User: A cysteine set in a glycine-rich loop marks this site on the target, the iron-sulfur cluster insertion protein ErpA from Francisella tularensis subsp. tularensis.

Target sequence: MSEVVQSVDPINFTEAASLKVKELIEEEGDNSLSLRVYITGGGCSGFQYAFAFDNEVKEDDMVITKNGVRLLVDSMSFQYLVGADVDYKDDVEGAYFVIRNPNAKTTCGCGSSFSV

Starting 88-residue minibinder: GPHWELVEVGPAPPGAVPIGKRGQPVLNINLRADDLAAREREAAEIIRRFAREQGIPEDVAERAVERMREALRREPSRPYYVRFRRRR

How is each binder mutation judged?

Reply: Each candidate is compared with the incumbent, the best design so far. All structures and binding outcomes here are computed, not measured.

User: Up, down, or flat: where does N28->S send predicted binding?

Reply: Up, so this candidate becomes the incumbent. Position 28, on the binder's second strand, keeps its backbone hydrogen bond with target Y49, and serine also rests against that residue. A smaller side chain may fit better where the strands pair.

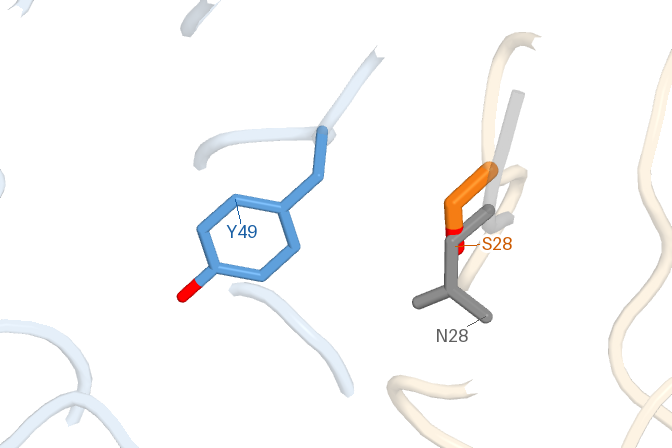
N28->S beside target Y49, with the old side chain gray, the new one orange and the target blue. Throughout, dashed lines are the polar contacts of just the one model drawn; the discussion ignores those that don't recur across predictions.

User: Is the V17->A candidate modelled as a stronger binder than the incumbent, or a weaker one?

Reply: A much stronger one, and alanine is kept. This loop position still touches target F51 and pairs its backbone with F97. Nearby, binder A16 gains target V98 and binder I19 gains target L35, suggesting that less bulk lets the loop settle.

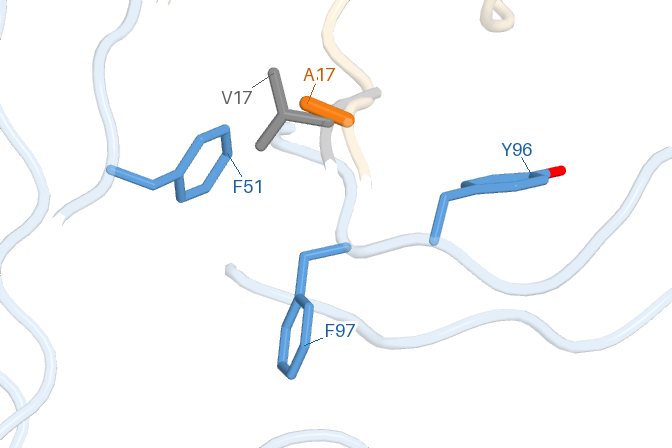
V17->A with target F51, Y96 and F97.

User: Describe the change in predicted affinity from I29->T.

Reply: It falls sharply, so isoleucine stays. Either residue on the second strand only grazes target Q48, which explains little. Elsewhere, binder R22 loses its salt bridge to target D30. The hydrophobic isoleucine may support the binder's own fold.

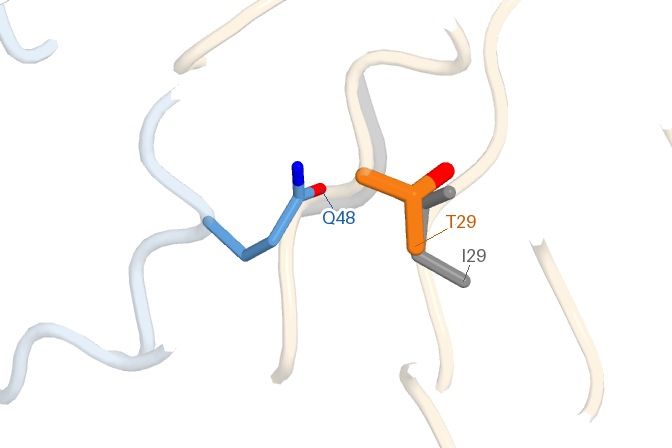
I29->T beside target Q48.

User: Would A16->F be expected to bind more weakly or more strongly?

Reply: Much more weakly, and it is dropped. Phenylalanine keeps alanine's contacts with target Y96 and V98 and adds K89, but its loop neighbor, binder G15, loses a backbone hydrogen bond with target I99. The ring may pry that stretch away.

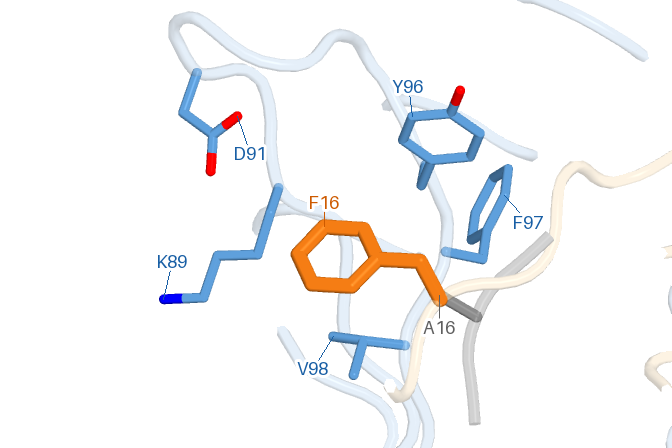
A16->F among target K89, D91, Y96, F97 and V98.

User: Does predicted binding go up, go down, or stay flat with P18->V?

Reply: Far down, so proline remains. It brushes target A95 and Y96, whereas valine skims F51 and S115 in a shifted pose. Binder P13 and A16 both leave target Y96. Proline's rigidity plausibly holds this loop in register.

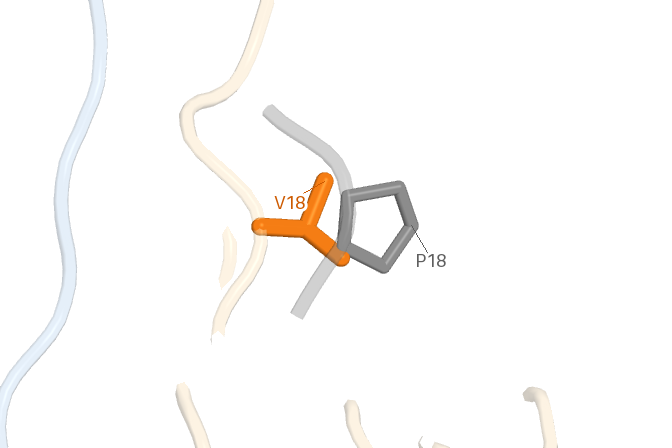
P18->V, with the old binder laid onto the new pose.

User: Which better describes I19->V in the predictions, a stronger binder or a weaker one?

Reply: A weaker one, and the incumbent stands. Isoleucine reaches from the loop to hydrophobic target L35, F51, F53 and F97. Valine keeps F97 but otherwise meets target K20, L24, Y88 and A95, possibly a less favorable seat.

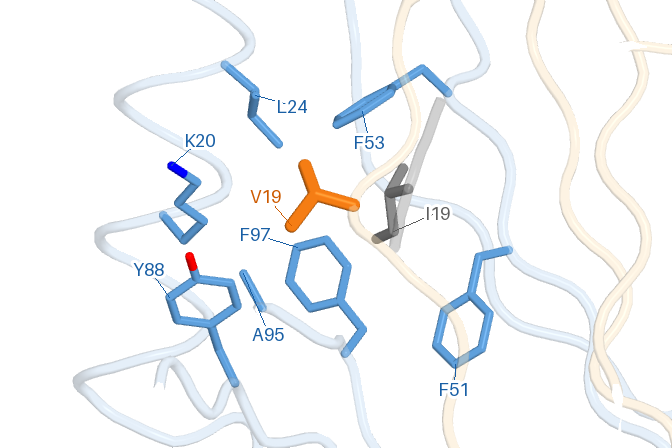
I19->V among target K20, L24, F51, F53, Y88, A95 and F97.

User: What happens to predicted affinity with I46->Y?

Reply: It rises, and tyrosine is carried forward. On the binder's first helix, isoleucine lies against target S45 and Q48. Tyrosine keeps both, reaches G41 and hydrogen-bonds to S45. A flat ring with a hydroxyl seems suited to the target's glycine-rich loop.

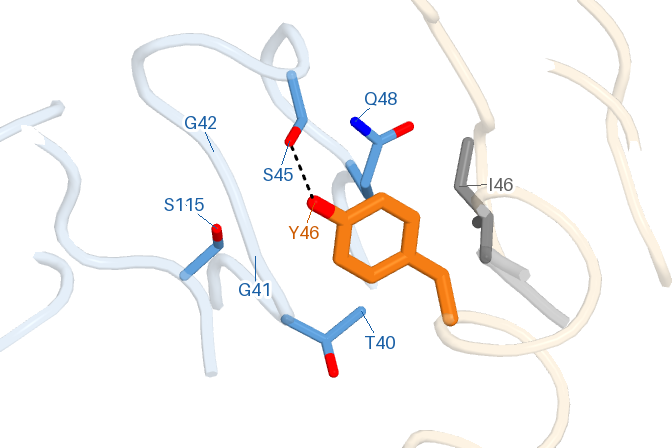
I46->Y with target T40, G41, G42, S45 and Q48.

User: Would Y46->L bind more weakly than that incumbent, or more strongly?

Reply: Much more weakly, by prediction, so tyrosine stays. Leucine retains target Q48 but gives up G41 and S45. It is shorter and its side chain cannot hydrogen-bond, which probably accounts for the drop.

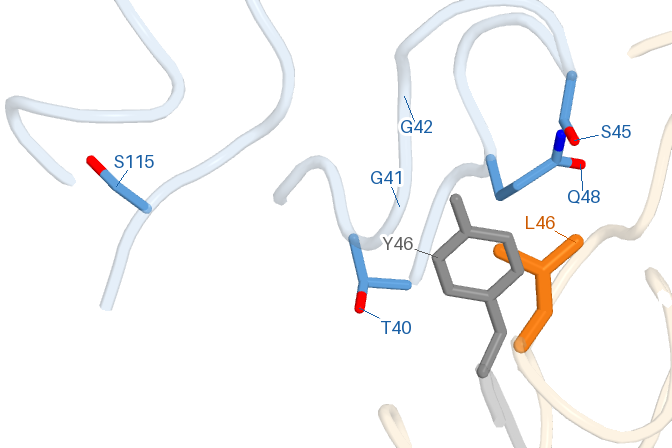
Y46->L with target T40, G41, G42, S45 and Q48.

User: Up, down, or flat: what is computed for binding with S28->N?

Reply: Steeply down, and serine is retained. Asparagine keeps the contacts with target Y49 and even adds a hydrogen bond to its backbone. However, binder A16 loses target V98 and binder A17 loses target F51, so accommodating it may unsettle the loop.

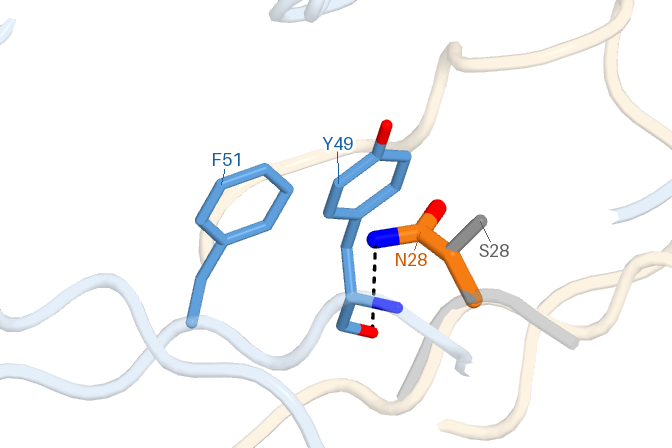
S28->N beside target Y49 and F51.

User: Does N30->L make a stronger predicted binder or a weaker one?

Reply: A far weaker one, and it is discarded. In the loop after the second strand, asparagine hydrogen-bonds to the backbone of target F47, while its own backbone bonds to target Q48. With leucine, the binder cannot be placed reliably, perhaps because a polar anchor is gone.

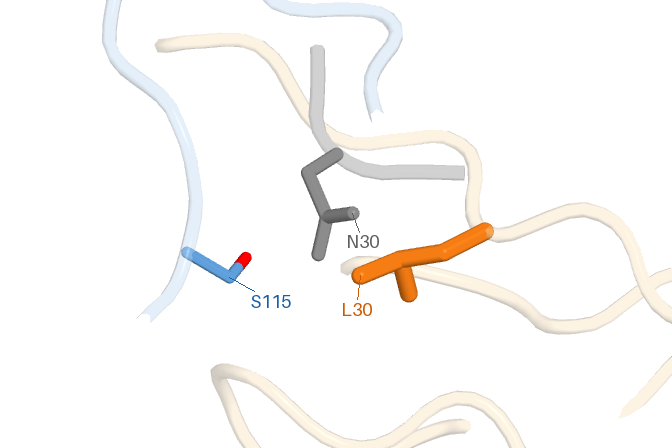
N30->L near target S115, with the old binder laid onto the new pose.

User: How does predicted affinity respond to A17->V?

Reply: It falls a long way, so alanine stays. Contacts with target F51 and F97 persist at this position, but binder I19 loses target F97. Branched valine may crowd the loop at its neighbors' expense.

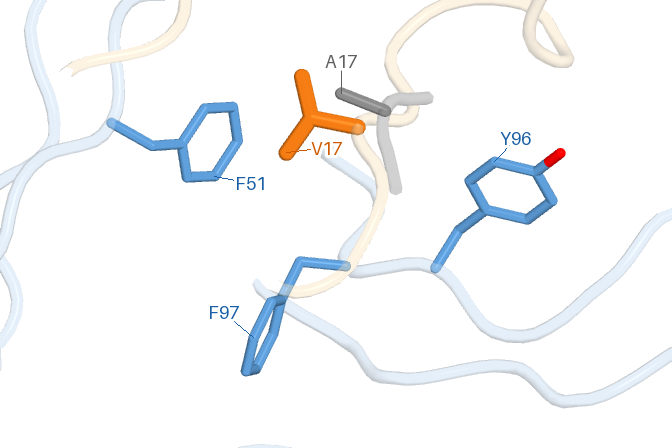
A17->V with target F51, Y96 and F97.

User: Would L27->V be expected to weaken binding or strengthen it?

Reply: Strengthen it slightly, making this the incumbent. Leucine on the second strand sits against target T40, Q48 and A50, which valine only skims. Binder V26 gains target F51, while binder K21 loses a salt bridge to target E27. That trade does not clearly explain the gain.

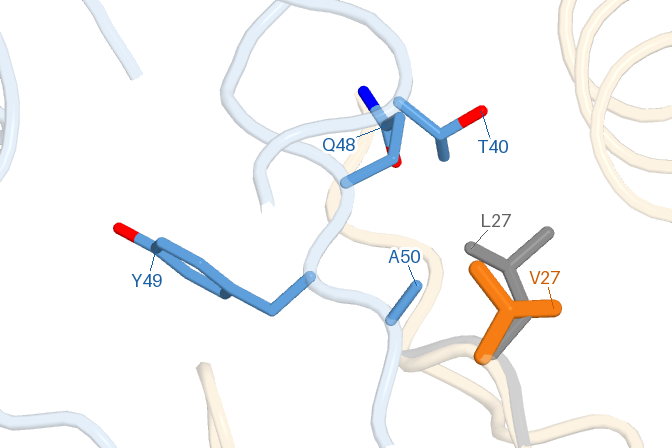
L27->V with target T40, Q48, Y49 and A50.

User: Is predicted binding up, down, or flat for I19->W?

Reply: Down heavily, and isoleucine remains. Tryptophan keeps target F97 but exchanges L35 and F51 for K20, L24, Y88 and A95. Valine makes much the same move, so the trouble may be where the side chain lands more than its size.

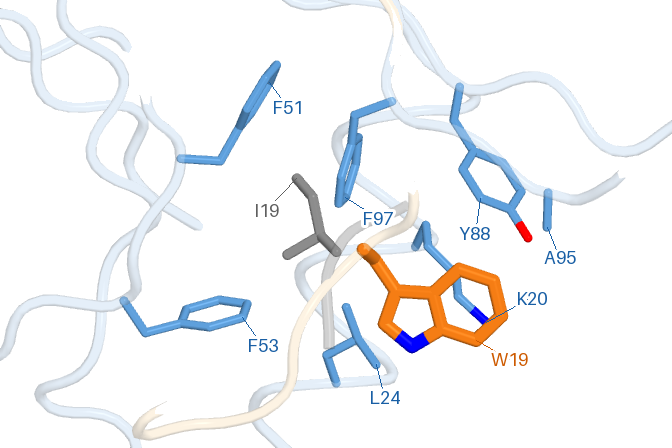
I19->W among target K20, L24, F51, F53, Y88, A95 and F97.

User: Stronger or weaker: which fits the prediction for I29->Q?

Reply: Far weaker, so it is rejected. Although isoleucine hardly reaches target Q48, glutamine leaves no dependable binding arrangement. As with threonine, a polar replacement may undermine the strand's support within the binder.

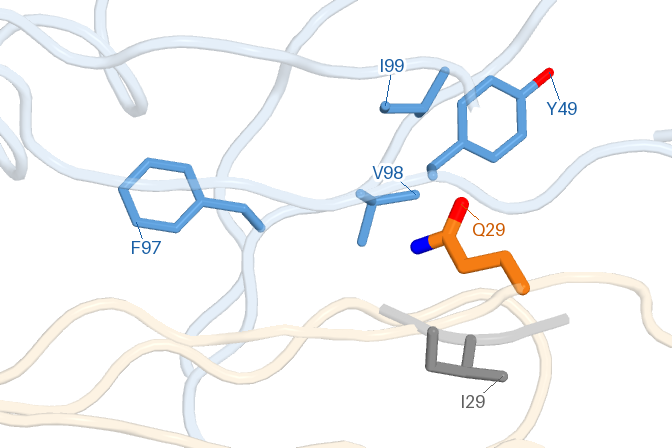
I29->Q near target Y49, F97, V98 and I99, with the old binder laid onto the new pose.

User: Describe what Y81->M does to predicted affinity.

Reply: It drops steeply, and tyrosine is kept. This residue on the binder's third strand has no consistent target contact, yet methionine leaves the complex uncertain. Interface contacts do not explain it, though a role in folding is possible.

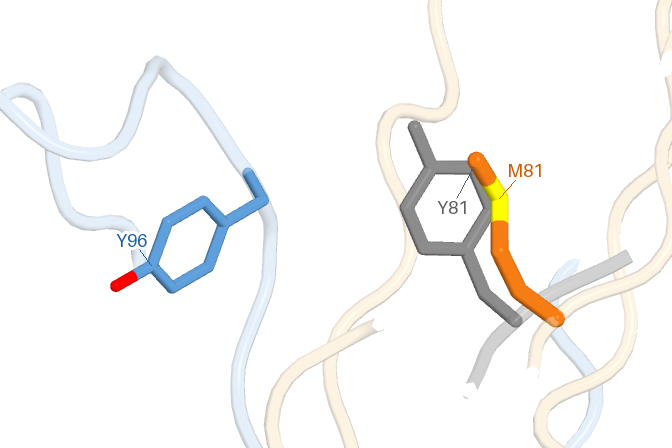
Y81->M with target Y96.

User: With binder V27 now in place, would S28->N bind more weakly or more strongly?

Reply: Much more weakly, the predictions say, so serine stays. Backbone pairing with target Y49 survives, but hydrogen bonds from binder N30 to target F47 and binder E53 to target T40 disappear. Again the cost seems to fall elsewhere.

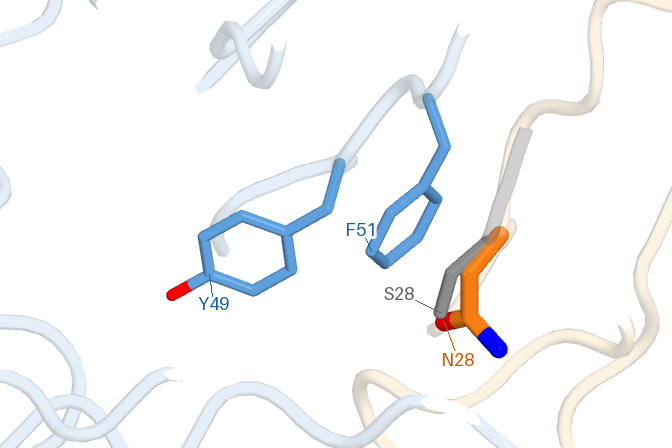
S28->N beside target Y49 and F51.

User: And S28->V: is modelled binding up, down, or flat?

Reply: Far down, leaving the incumbent unchanged. Valine also preserves the backbone bond with target Y49, but binder A17 and V26 both stop packing against target F51. Side chains larger than serine, polar or not, appear to fit poorly.

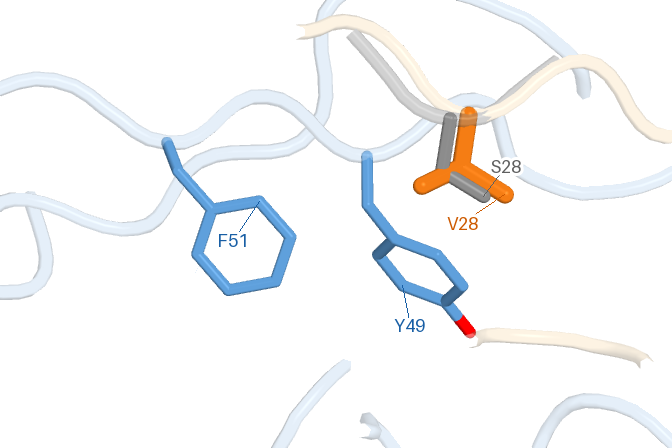
S28->V beside target Y49 and F51.

User: Is Y46->I predicted to be a stronger binder or a weaker one?

Reply: A weaker one, so tyrosine remains. Isoleucine touches target Q48 but lacks tyrosine's contact with G41 and hydrogen bond to S45. This echoes leucine and suggests that hydrophobic bulk alone serves this loop less well.

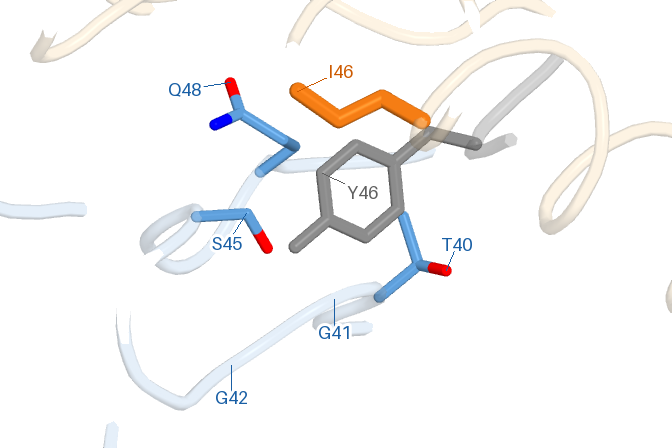
Y46->I with target T40, G41, G42, S45 and Q48.

User: What change in predicted affinity follows I19->A?

Reply: It holds about steady, and the incumbent keeps isoleucine. Alanine retains target F97 while losing L35 and F51, and binder Y46 gains a hydrogen bond to the backbone of target G42. Unlike valine and tryptophan, alanine does not move onto target K20 and L24, which may be why it is tolerated.

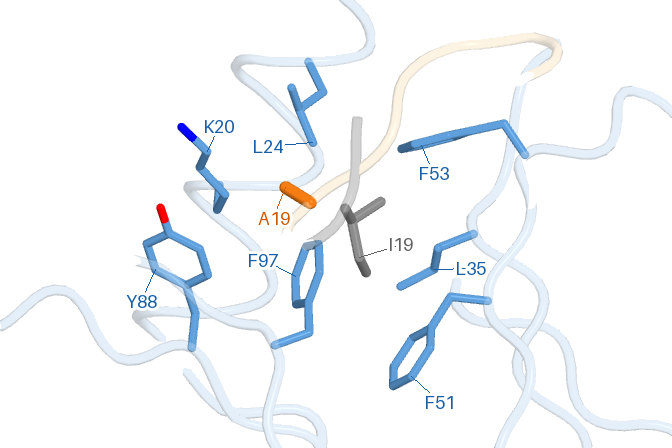
I19->A among target K20, L24, L35, F51, F53, Y88 and F97.

User: Which design comes out best overall?

Reply: The one combining V17->A, L27->V, N28->S and I46->Y. It is predicted to bind far better than the start, with a confidently modelled interface.

Its sequence: GPHWELVEVGPAPPGAAPIGKRGQPVVSINLRADDLAAREREAAEYIRRFAREQGIPEDVAERAVERMREALRREPSRPYYVRFRRRR

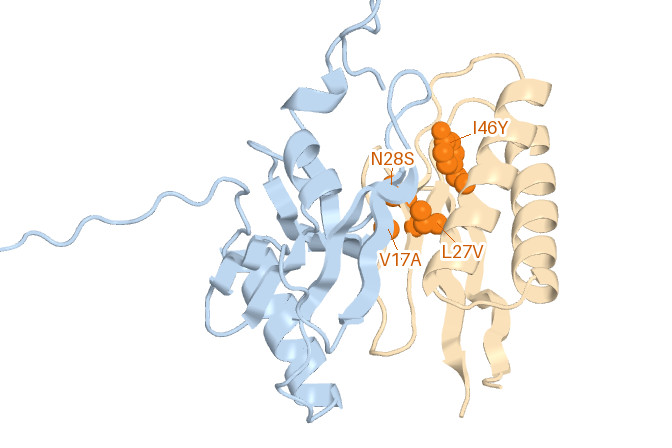
The final complex, target pale blue and binder pale orange, with side chains that differ from the start as orange spheres.

User: What does this target want from a binder?

Reply: The predictions favor backbone pairing along two stretches: binder G15 and A17 with target I99 and F97, and binder V26 and S28 with target F51 and Y49. Small side chains suit that pairing, namely alanine at binder positions 16 and 17 and serine at 28, with a slight preference for valine over leucine at 27.

Around the target's glycine-rich loop, they favor side chains that can hydrogen-bond: binder N30 for the backbone of target F47, and binder Y46 for target S45. Binder F50, E53 and Q54 meet target Y38, and binder R22 forms a salt bridge with target D30, though alternatives there are untested. Binder position 19 accepts isoleucine or alanine against target F97.

On the binder, the predictions argue against added bulk at 16, 17 or 28, valine or tryptophan at 19, and aliphatic replacements at 30 or 46. They also favor keeping P18, I29 and Y81, which may hold the binder in shape despite limited or no contact with the target.